The target is the cystatin domain of multicystatin from potato (Solanum tuberosum).

Target sequence: KTGGIINVPNPNSPEFQDLARFAVQDYNNTQNAHLEFVENLNVKEQLVSGMMYYITLAATDAGNKKEYEAKIWVKEWEDFKKVIDFKLVGNDSAK

Starting nanobody, numbered sequentially like the target: QVQLQESGGGLVQAGGSLRLSCAASGNTSGLRLFGWYRQAPGKEREFVAAIIVNGATEYADSVKGRFTISRDNAKNTVYLQMNSLKPEDTAVYYCASGLRRYWGQGTQVTVSS

Folding the sequences together gives this model.
């Protein structure tokens, strides 16, 4: 029950924006941070026991737009989701 | 922008069968999983069956062996074949997708003894 990692079309659909906001809120709560979600840049998925989503997103950190990658495990039928990893992967202003 | 429309509910005698349909329309390219849920009066909504974009399926223990979920990718339609129906299967059945963001209006299934 193993799948490769593939791109999901329409990464800024409302459901993936909601999932990204969940990850940003989780990060803010656990790190006592104040990131503000802006938009998704890319969503990838991998079939596991459920679905693993890899979301590349933009969020502002004290007014500076930065890029992050969130790894979220979802079992939709159990209404379960868990942020597995959340990390800074780029500074949007560096471009 | 996604709409889900259930159909196929009705009244059926115990031991009978029904086939539910869930048609998806709108911006459906991001939908990766469809699920069927049901809610009887005064009870919490419960999971029934799910089908993932790759065809993998999941079922609640209470319906295994009696219900079958399937999909027609060309029609963006998901089906729930319900066999050997029991009075306790009486509920409003809902289709959901989009990480449970999108729900249909529900279709009533009533199983008489």

All structures and outcomes here are computed predictions, not laboratory measurements.

## Trial 1: I52A/R100K

The binder's Ile52, in CDR2, rests against target Leu47 and Met51, while its CDR3 Arg100 hydrogen-bonds with target Glu76 and lies against Asp79. The variant underperforms the starting design in silico. Ala52 hardly reaches its neighbours, and Lys100 loses a backbone hydrogen bond but forms a salt bridge with Asp79. Lost hydrophobic contact may be the cost, though neither swap is isolated.

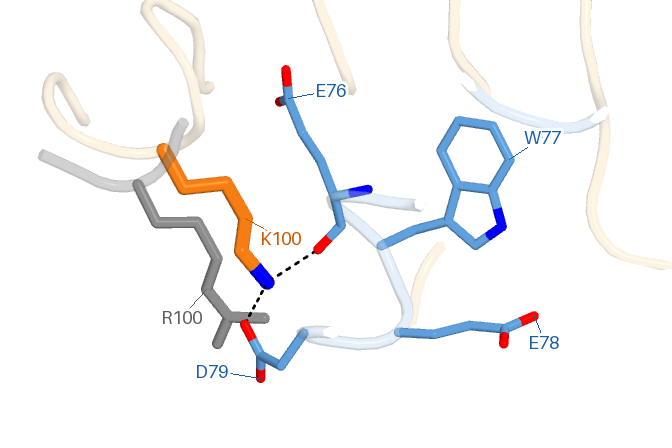
R100K beside target Glu76 and Asp79, with the old side chain gray, the new one orange and target residues blue. The close-ups each come from a single predicted structure, whose polar contacts are dashed; the description keeps to bonds found in a majority of the models.

## Trial 2: E58Y/R100K

R100K returns, paired with a swap at CDR2 Glu58, which lies against target Trp77. Predicted binding is essentially unchanged, and the starting sequence remains the working design. Tyr58 keeps the Trp77 contact, and Lys100 again pairs with Asp79. Since lysine is tolerated here, I52A is the likelier culprit in trial 1.

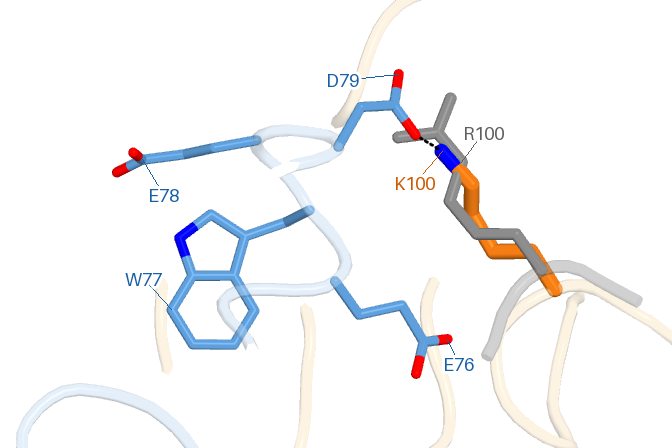
R100K with target Glu76, Trp77, Glu78 and Asp79.

## Trial 3: E58Y/R101A

E58Y, next to target Trp77, now accompanies a swap at CDR3 Arg101, which leans on target Pro14 and Glu15 and forms a salt bridge with Asp18. Predicted binding is far weaker, and the binder cannot be placed reliably. Tyr58 was tolerated before, so suspicion falls on removing a positive charge from this acidic helix.

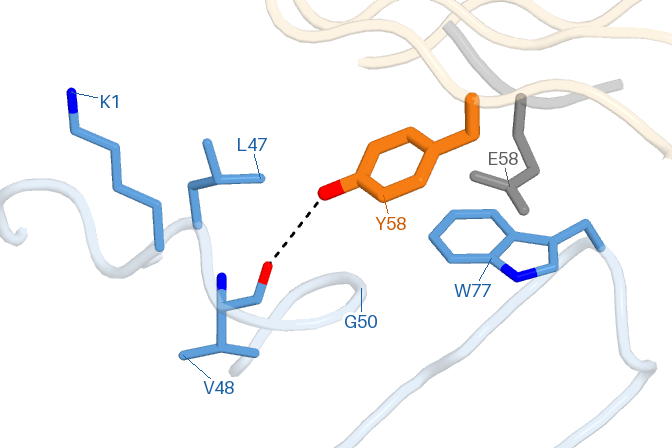
E58Y with target Leu47, Val48, Gly50 and Trp77.

## Trial 4: Y102F

The binder's Tyr102, in CDR3, only grazes target Pro14 and Glu15. With phenylalanine, predicted binding is sharply reduced and the complex is uncertain. Only a hydroxyl is removed. It may matter near Glu15, but such faint contacts do not explain the loss.

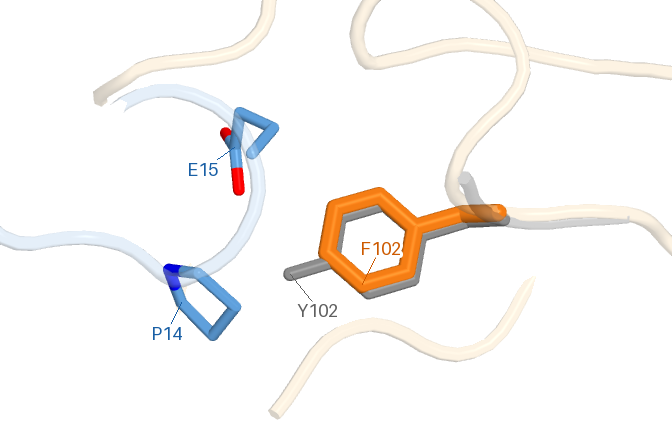
Y102F laid onto the earlier design's pose, beside target Pro14 and Glu15.

## Trial 5: G98D/R101V

In CDR3, Gly98 sits at the fringe of target Glu15 and Glu76, and Arg101 pairs with target Asp18. This variant underperforms heavily in silico, with no dependable binding position. Either swap could be responsible: aspartate puts negative charge near glutamates, and valine cannot form the salt bridge.

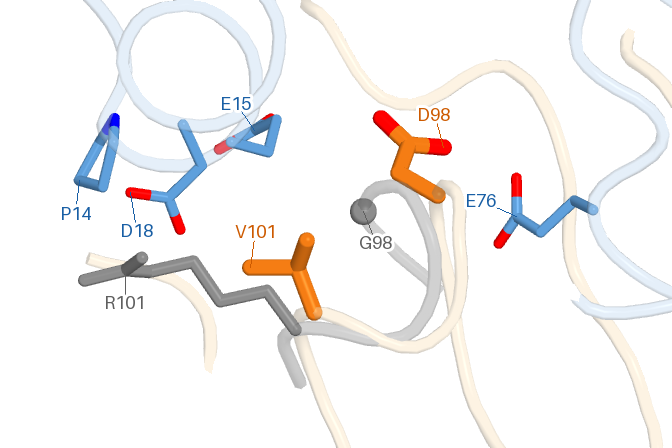
G98D/R101V laid onto the earlier design's pose, with target Pro14, Glu15, Asp18 and Glu76.

## Trial 6: G30S/N54R

CDR1 Gly30 brushes target Pro9, Glu15 and Phe16, and CDR2 Asn54 just reaches target Leu47. Predicted binding is improved, and this becomes the working design. Ser30 hydrogen-bonds to target Ser13 and Glu15 and nestles against Phe16. Arg54 extends to the target's N-terminal loop, bonding to the Gly4 backbone and lying along Ile6. Both turn marginal positions into real contacts, so either or both may account for the gain.

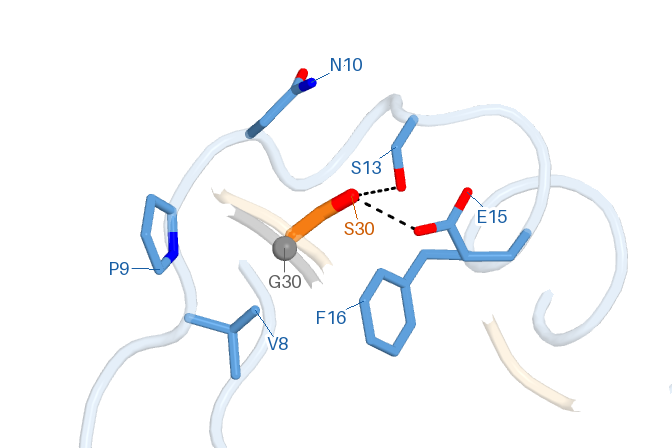
G30S with target Pro9, Ser13, Glu15 and Phe16.

## Trial 7: S97R

Ser97, in the binder's CDR3, makes only slight contact with target Glu76. Arginine leaves predicted binding much weaker than the working design's, and no trustworthy complex emerges. Its charge should suit a glutamate, so the trouble may be bulk that disturbs the loop.

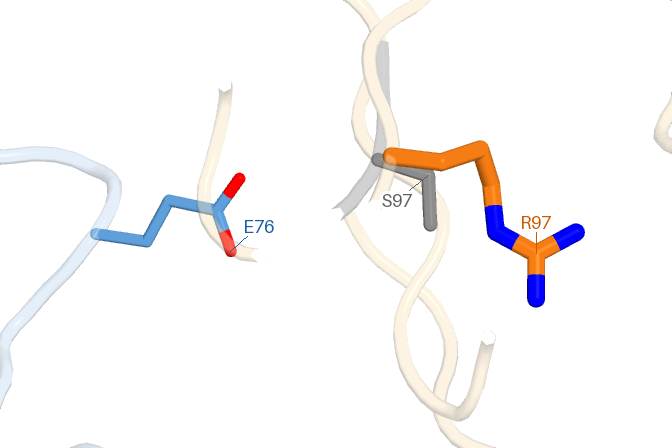
S97R next to target Glu76.

## Trial 8: L99K

CDR3 Leu99 sits among target Glu15, Phe16, Leu19 and Tyr53, and its backbone hydrogen-bonds to target Glu76. Predicted binding is greatly reduced. Lys99 touches only Glu15 and Glu76, and the binder shifts, losing its Ser30 contacts while gaining others, including a salt bridge from its Arg54 to target Glu45. The largely hydrophobic pocket probably disfavours a charge, despite its acidic rim.

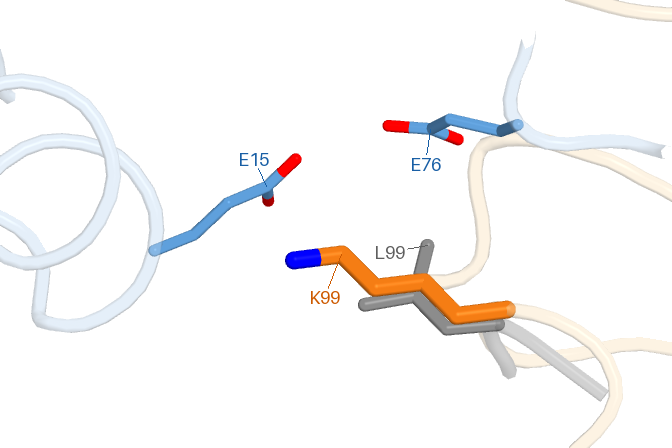
L99K with target Glu15 and Glu76, the old binder laid onto the new pose.

## Trial 9: A56G

The binder's Ala56, in CDR2, skims target Leu47. The glycine variant outperforms the working design in silico and replaces it. Gly56 has no lasting target contact, but binder Ile52 now meets Leu47, Arg54 meets target Glu45, and Arg32 trades target Phe16 for Tyr53. Binder Ser30 loses its bond to Ser13. The benefit looks indirect, perhaps because glycine's flexibility lets CDR2 settle differently.

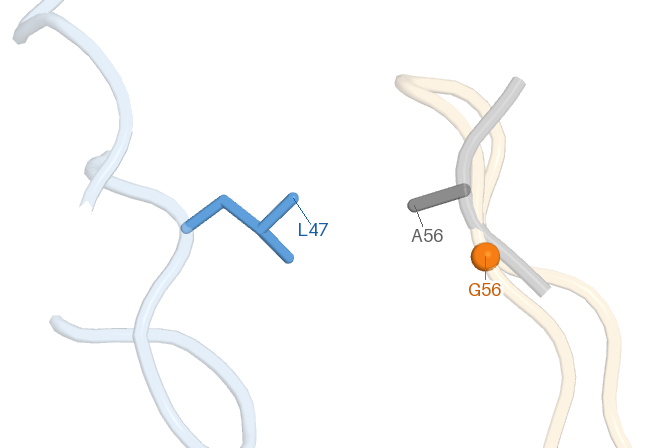
A56G near target Leu47.

## Trial 10: L33Y

CDR1 Leu33 lies against target Glu76 and Trp77. With tyrosine, predicted binding is far weaker. Tyr33 keeps Glu76 but loses Trp77, and binder Tyr102 comes away from target Glu15. The ring is probably too large for this space.

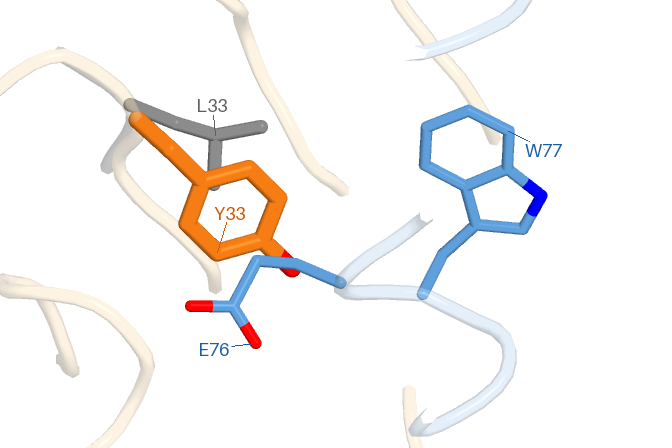
L33Y with target Glu76 and Trp77.

## Trial 11: R101S

This swap changes only the binder's Arg101, the partner of target Pro14, Glu15 and Asp18. The variant underperforms by a wide margin in silico, and its placement is unresolved. Serine has neither the reach nor the charge for Asp18, which supports the idea that losing this arginine also hurt in trials 3 and 5.

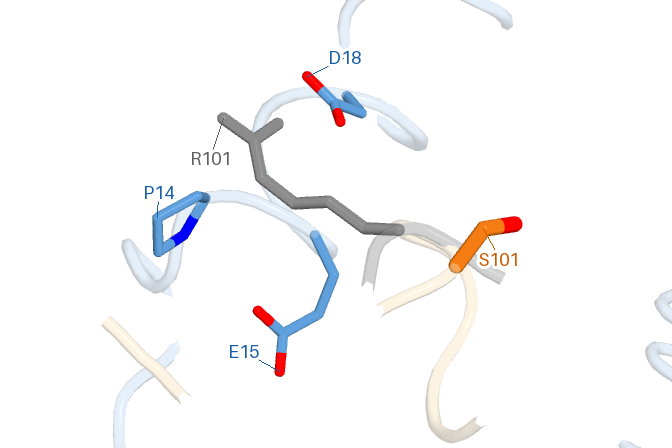
R101S laid onto the earlier design's pose, with target Pro14, Glu15 and Asp18.

## Trial 12: L33V/L99F

Binder Leu33 touches target Glu76 and Trp77, and binder Leu99 occupies the pocket lined by target Phe16, Leu19 and Tyr53. Predicted binding is stronger, and both swaps enter the working design. Val33 keeps leucine's partners, while Phe99 retains the pocket contacts and backbone bond and also reaches target Val74. Binder Ala50 now meets Trp77, and binder Ser30 and Arg32 regain target Ser13 and Phe16, respectively. A fuller pocket is a plausible reason, though valine's share cannot be separated.

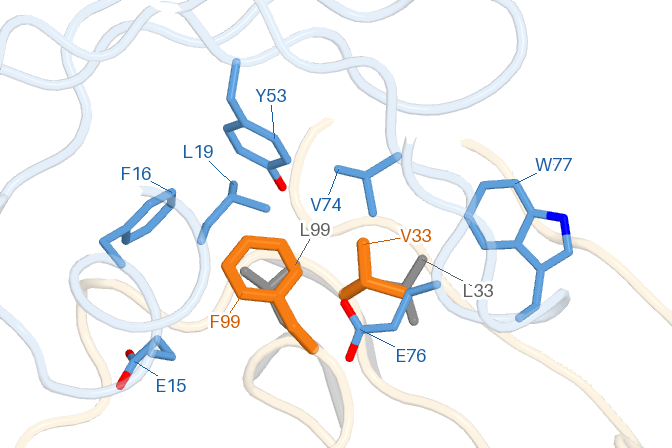
L33V/L99F with target Phe16, Leu19, Tyr53, Val74, Glu76 and Trp77.

## Trial 13: R32Y/R100V

CDR1 Arg32 lies across target Val8, Phe16 and Tyr53 and forms a salt bridge with Glu45. Binder Arg100 bonds to target Glu76 and Trp77 and pairs with Asp79. Predicted binding is severely reduced, with no reliable arrangement of the chains. Removing positive charge at both acidic sites is a likely cause, but either swap alone might suffice.

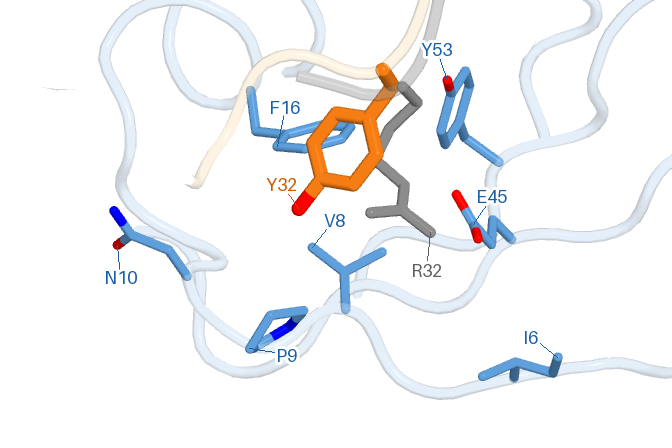
R32Y with target Val8, Phe16, Glu45 and Tyr53.

## Trial 14: S30E/R101K

Binder Ser30 hydrogen-bonds to target Ser13 and Glu15, and binder Arg101 pairs with target Asp18. In silico, the variant greatly underperforms the working design. Glu30 loses both bonds and finds the target's Asn10 backbone instead, while binder Ser29 leaves target Pro9 and Arg32 leaves target Tyr53. Lys101 keeps the salt bridge. That points toward a long, acidic residue fitting poorly near Glu15, although lysine is not cleared.

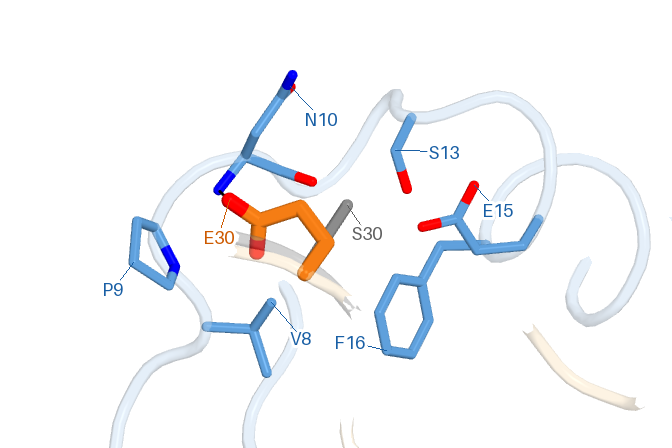
S30E with target Asn10, Ser13, Glu15 and Phe16.

## Trial 15: N27G/I52L

CDR1 Asn27 is only just in reach of target Asn10, and binder Ile52 sits against target Leu47 and Trp77. Predicted binding is about the same, so neither swap is kept. Gly27 makes no persistent contact, and Leu52 holds Trp77 while exchanging Leu47 for target Met51. A similarly sized hydrophobic residue seems to serve here, and Asn27 appears to add little.

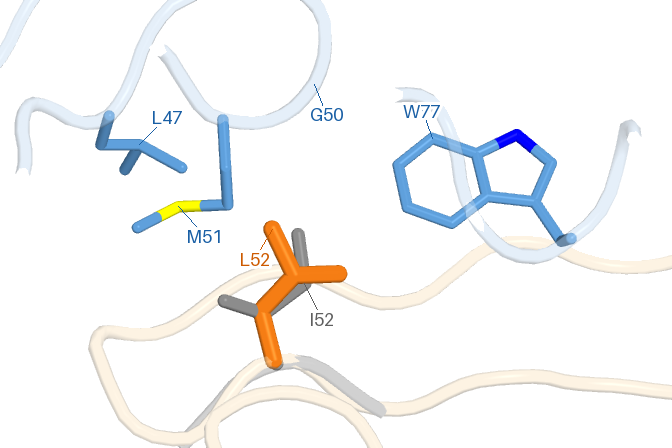
I52L with target Leu47, Met51 and Trp77.

## Trial 16: G98V

The binder's Gly98 now makes a backbone hydrogen bond to target Glu76. Valine gives much weaker predicted binding and an ill-defined complex. Together with the aspartate variant, this suggests that the position lacks room for a side chain or needs glycine's backbone freedom.

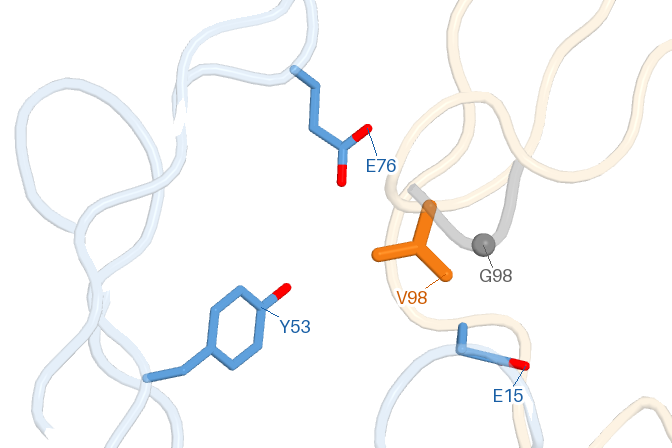
G98V with target Glu15, Tyr53 and Glu76.

## Trial 17: E58Q/S97D

Binder Glu58 rests on target Trp77, and binder Ser97 lies at the edge of target Glu76. The pair underperforms drastically in silico, and the model settles on no clear placement. Position 58 accepted tyrosine earlier, making S97D the stronger suspect. Aspartate could repel Glu76 or, as proposed for arginine, disturb the loop.

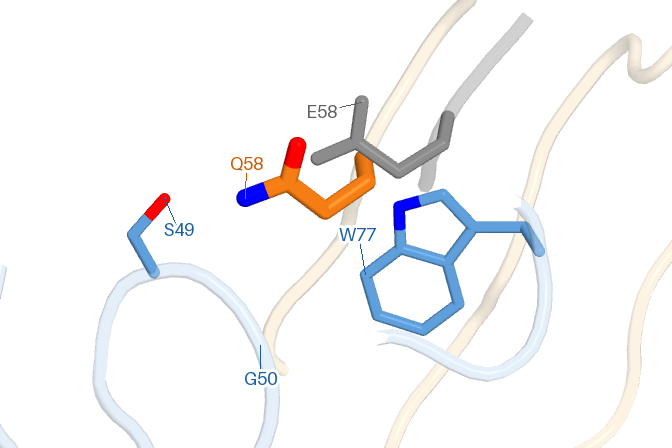
E58Q with target Ser49, Gly50 and Trp77.

## Trial 18: S30T/A50I

Binder Ser30 bonds to target Ser13 and Glu15, while CDR2 Ala50 touches target Trp77. Predicted binding is reduced. Thr30 keeps the Glu15 bond but not the one to Ser13, and binder Ser29 and Arg32 lose target Pro9 and Phe16, respectively. Ile50 contacts Trp77, but binder Val33 no longer does. Extra bulk at either position may push neighbours aside.

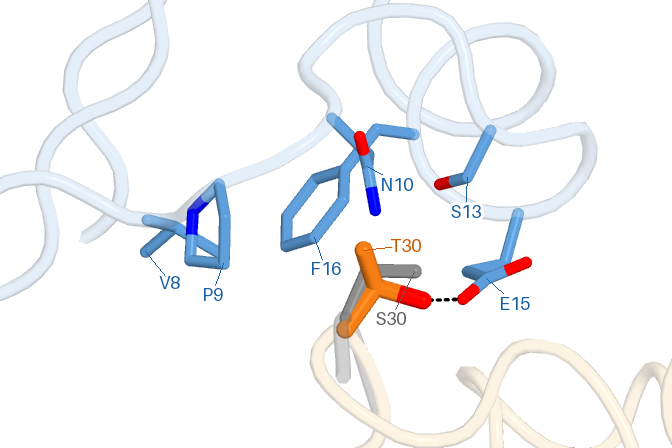
S30T with target Asn10, Ser13, Glu15 and Phe16.

## Trial 19: R32V/A50W

Binder Arg32 spans target Val8, Phe16 and Tyr53 and pairs with Glu45, and binder Ala50 adjoins target Trp77. Predicted binding is far weaker. Val32 touches target Phe16, Glu45 and Met51 but cannot make the salt bridge. Trp50 reaches target Glu76 and Trp77, while binder Val33 and Ile52 both lose Trp77. The missing charge and crowding around Trp77 could each contribute.

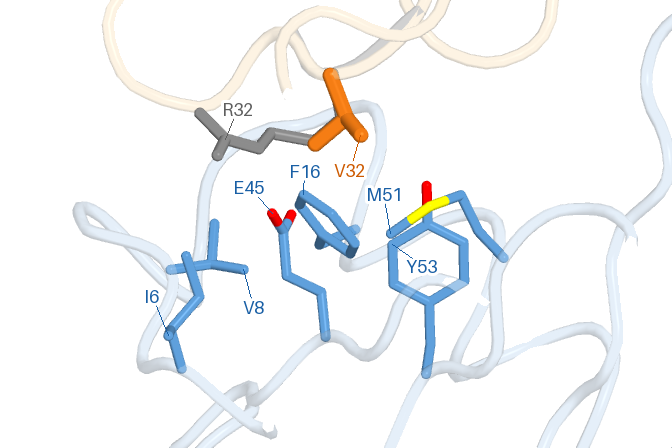
R32V with target Val8, Phe16, Glu45, Met51 and Tyr53.

## What the target wants

The best design comes from trial 12 and carries G30S/L33V/N54R/A56G/L99F. It far outperforms the starting design in silico, and its interface is predicted with confidence.

Final sequence: QVQLQESGGGLVQAGGSLRLSCAASGNTSSLRVFGWYRQAPGKEREFVAAIIVRGGTEYADSVKGRFTISRDNAKNTVYLQMNSLKPEDTAVYYCASGFRRYWGQGTQVTVSS

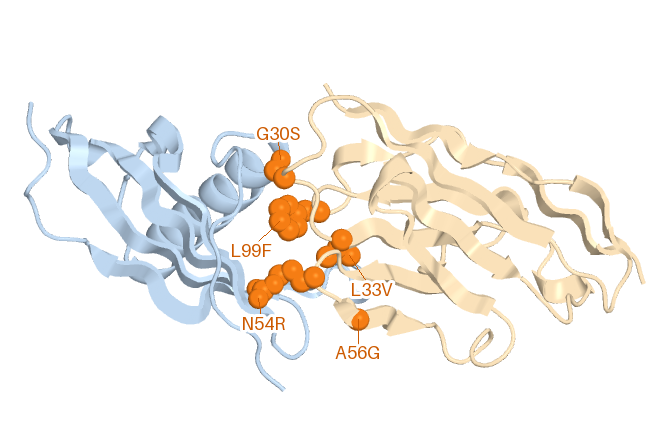
The whole final complex, with the target pale blue, the binder pale orange and side chains that differ from the start as orange spheres.

The predictions favor a large hydrophobic residue at binder position 99, where phenylalanine fills the pocket of target Phe16, Leu19, Tyr53 and Val74. Around it, they favor positive charges facing the target's acids: Arg101 for Asp18, arginine or lysine at 100 for Asp79, and Arg32 and Arg54 for Glu45. Of these, only Arg101 is tested by a single swap. The rest of CDR3 fares best with Ser97, Gly98, whose backbone bonds to target Glu76, and Tyr102, which ends up hydrogen-bonded to target Glu15.

Target Trp77 is cradled by the binder's Val33, Phe47, Ala50, Ile52 and Glu58. Here the predictions favor compact side chains at 33 and 50 and a medium hydrophobic one at 52, with more latitude at 58. They also favor serine at binder position 30, bonding to target Ser13 and Glu15, and glycine at 56.

Changes to avoid, on these predictions, are a charge in the hydrophobic pocket, loss of Arg101's charge or Tyr102's hydroxyl, and larger residues at 97 or 98. Bulky rings crowding target Trp77 from positions 33 or 50, and new acidic residues near target Glu15 or Glu76, also appear unfavorable.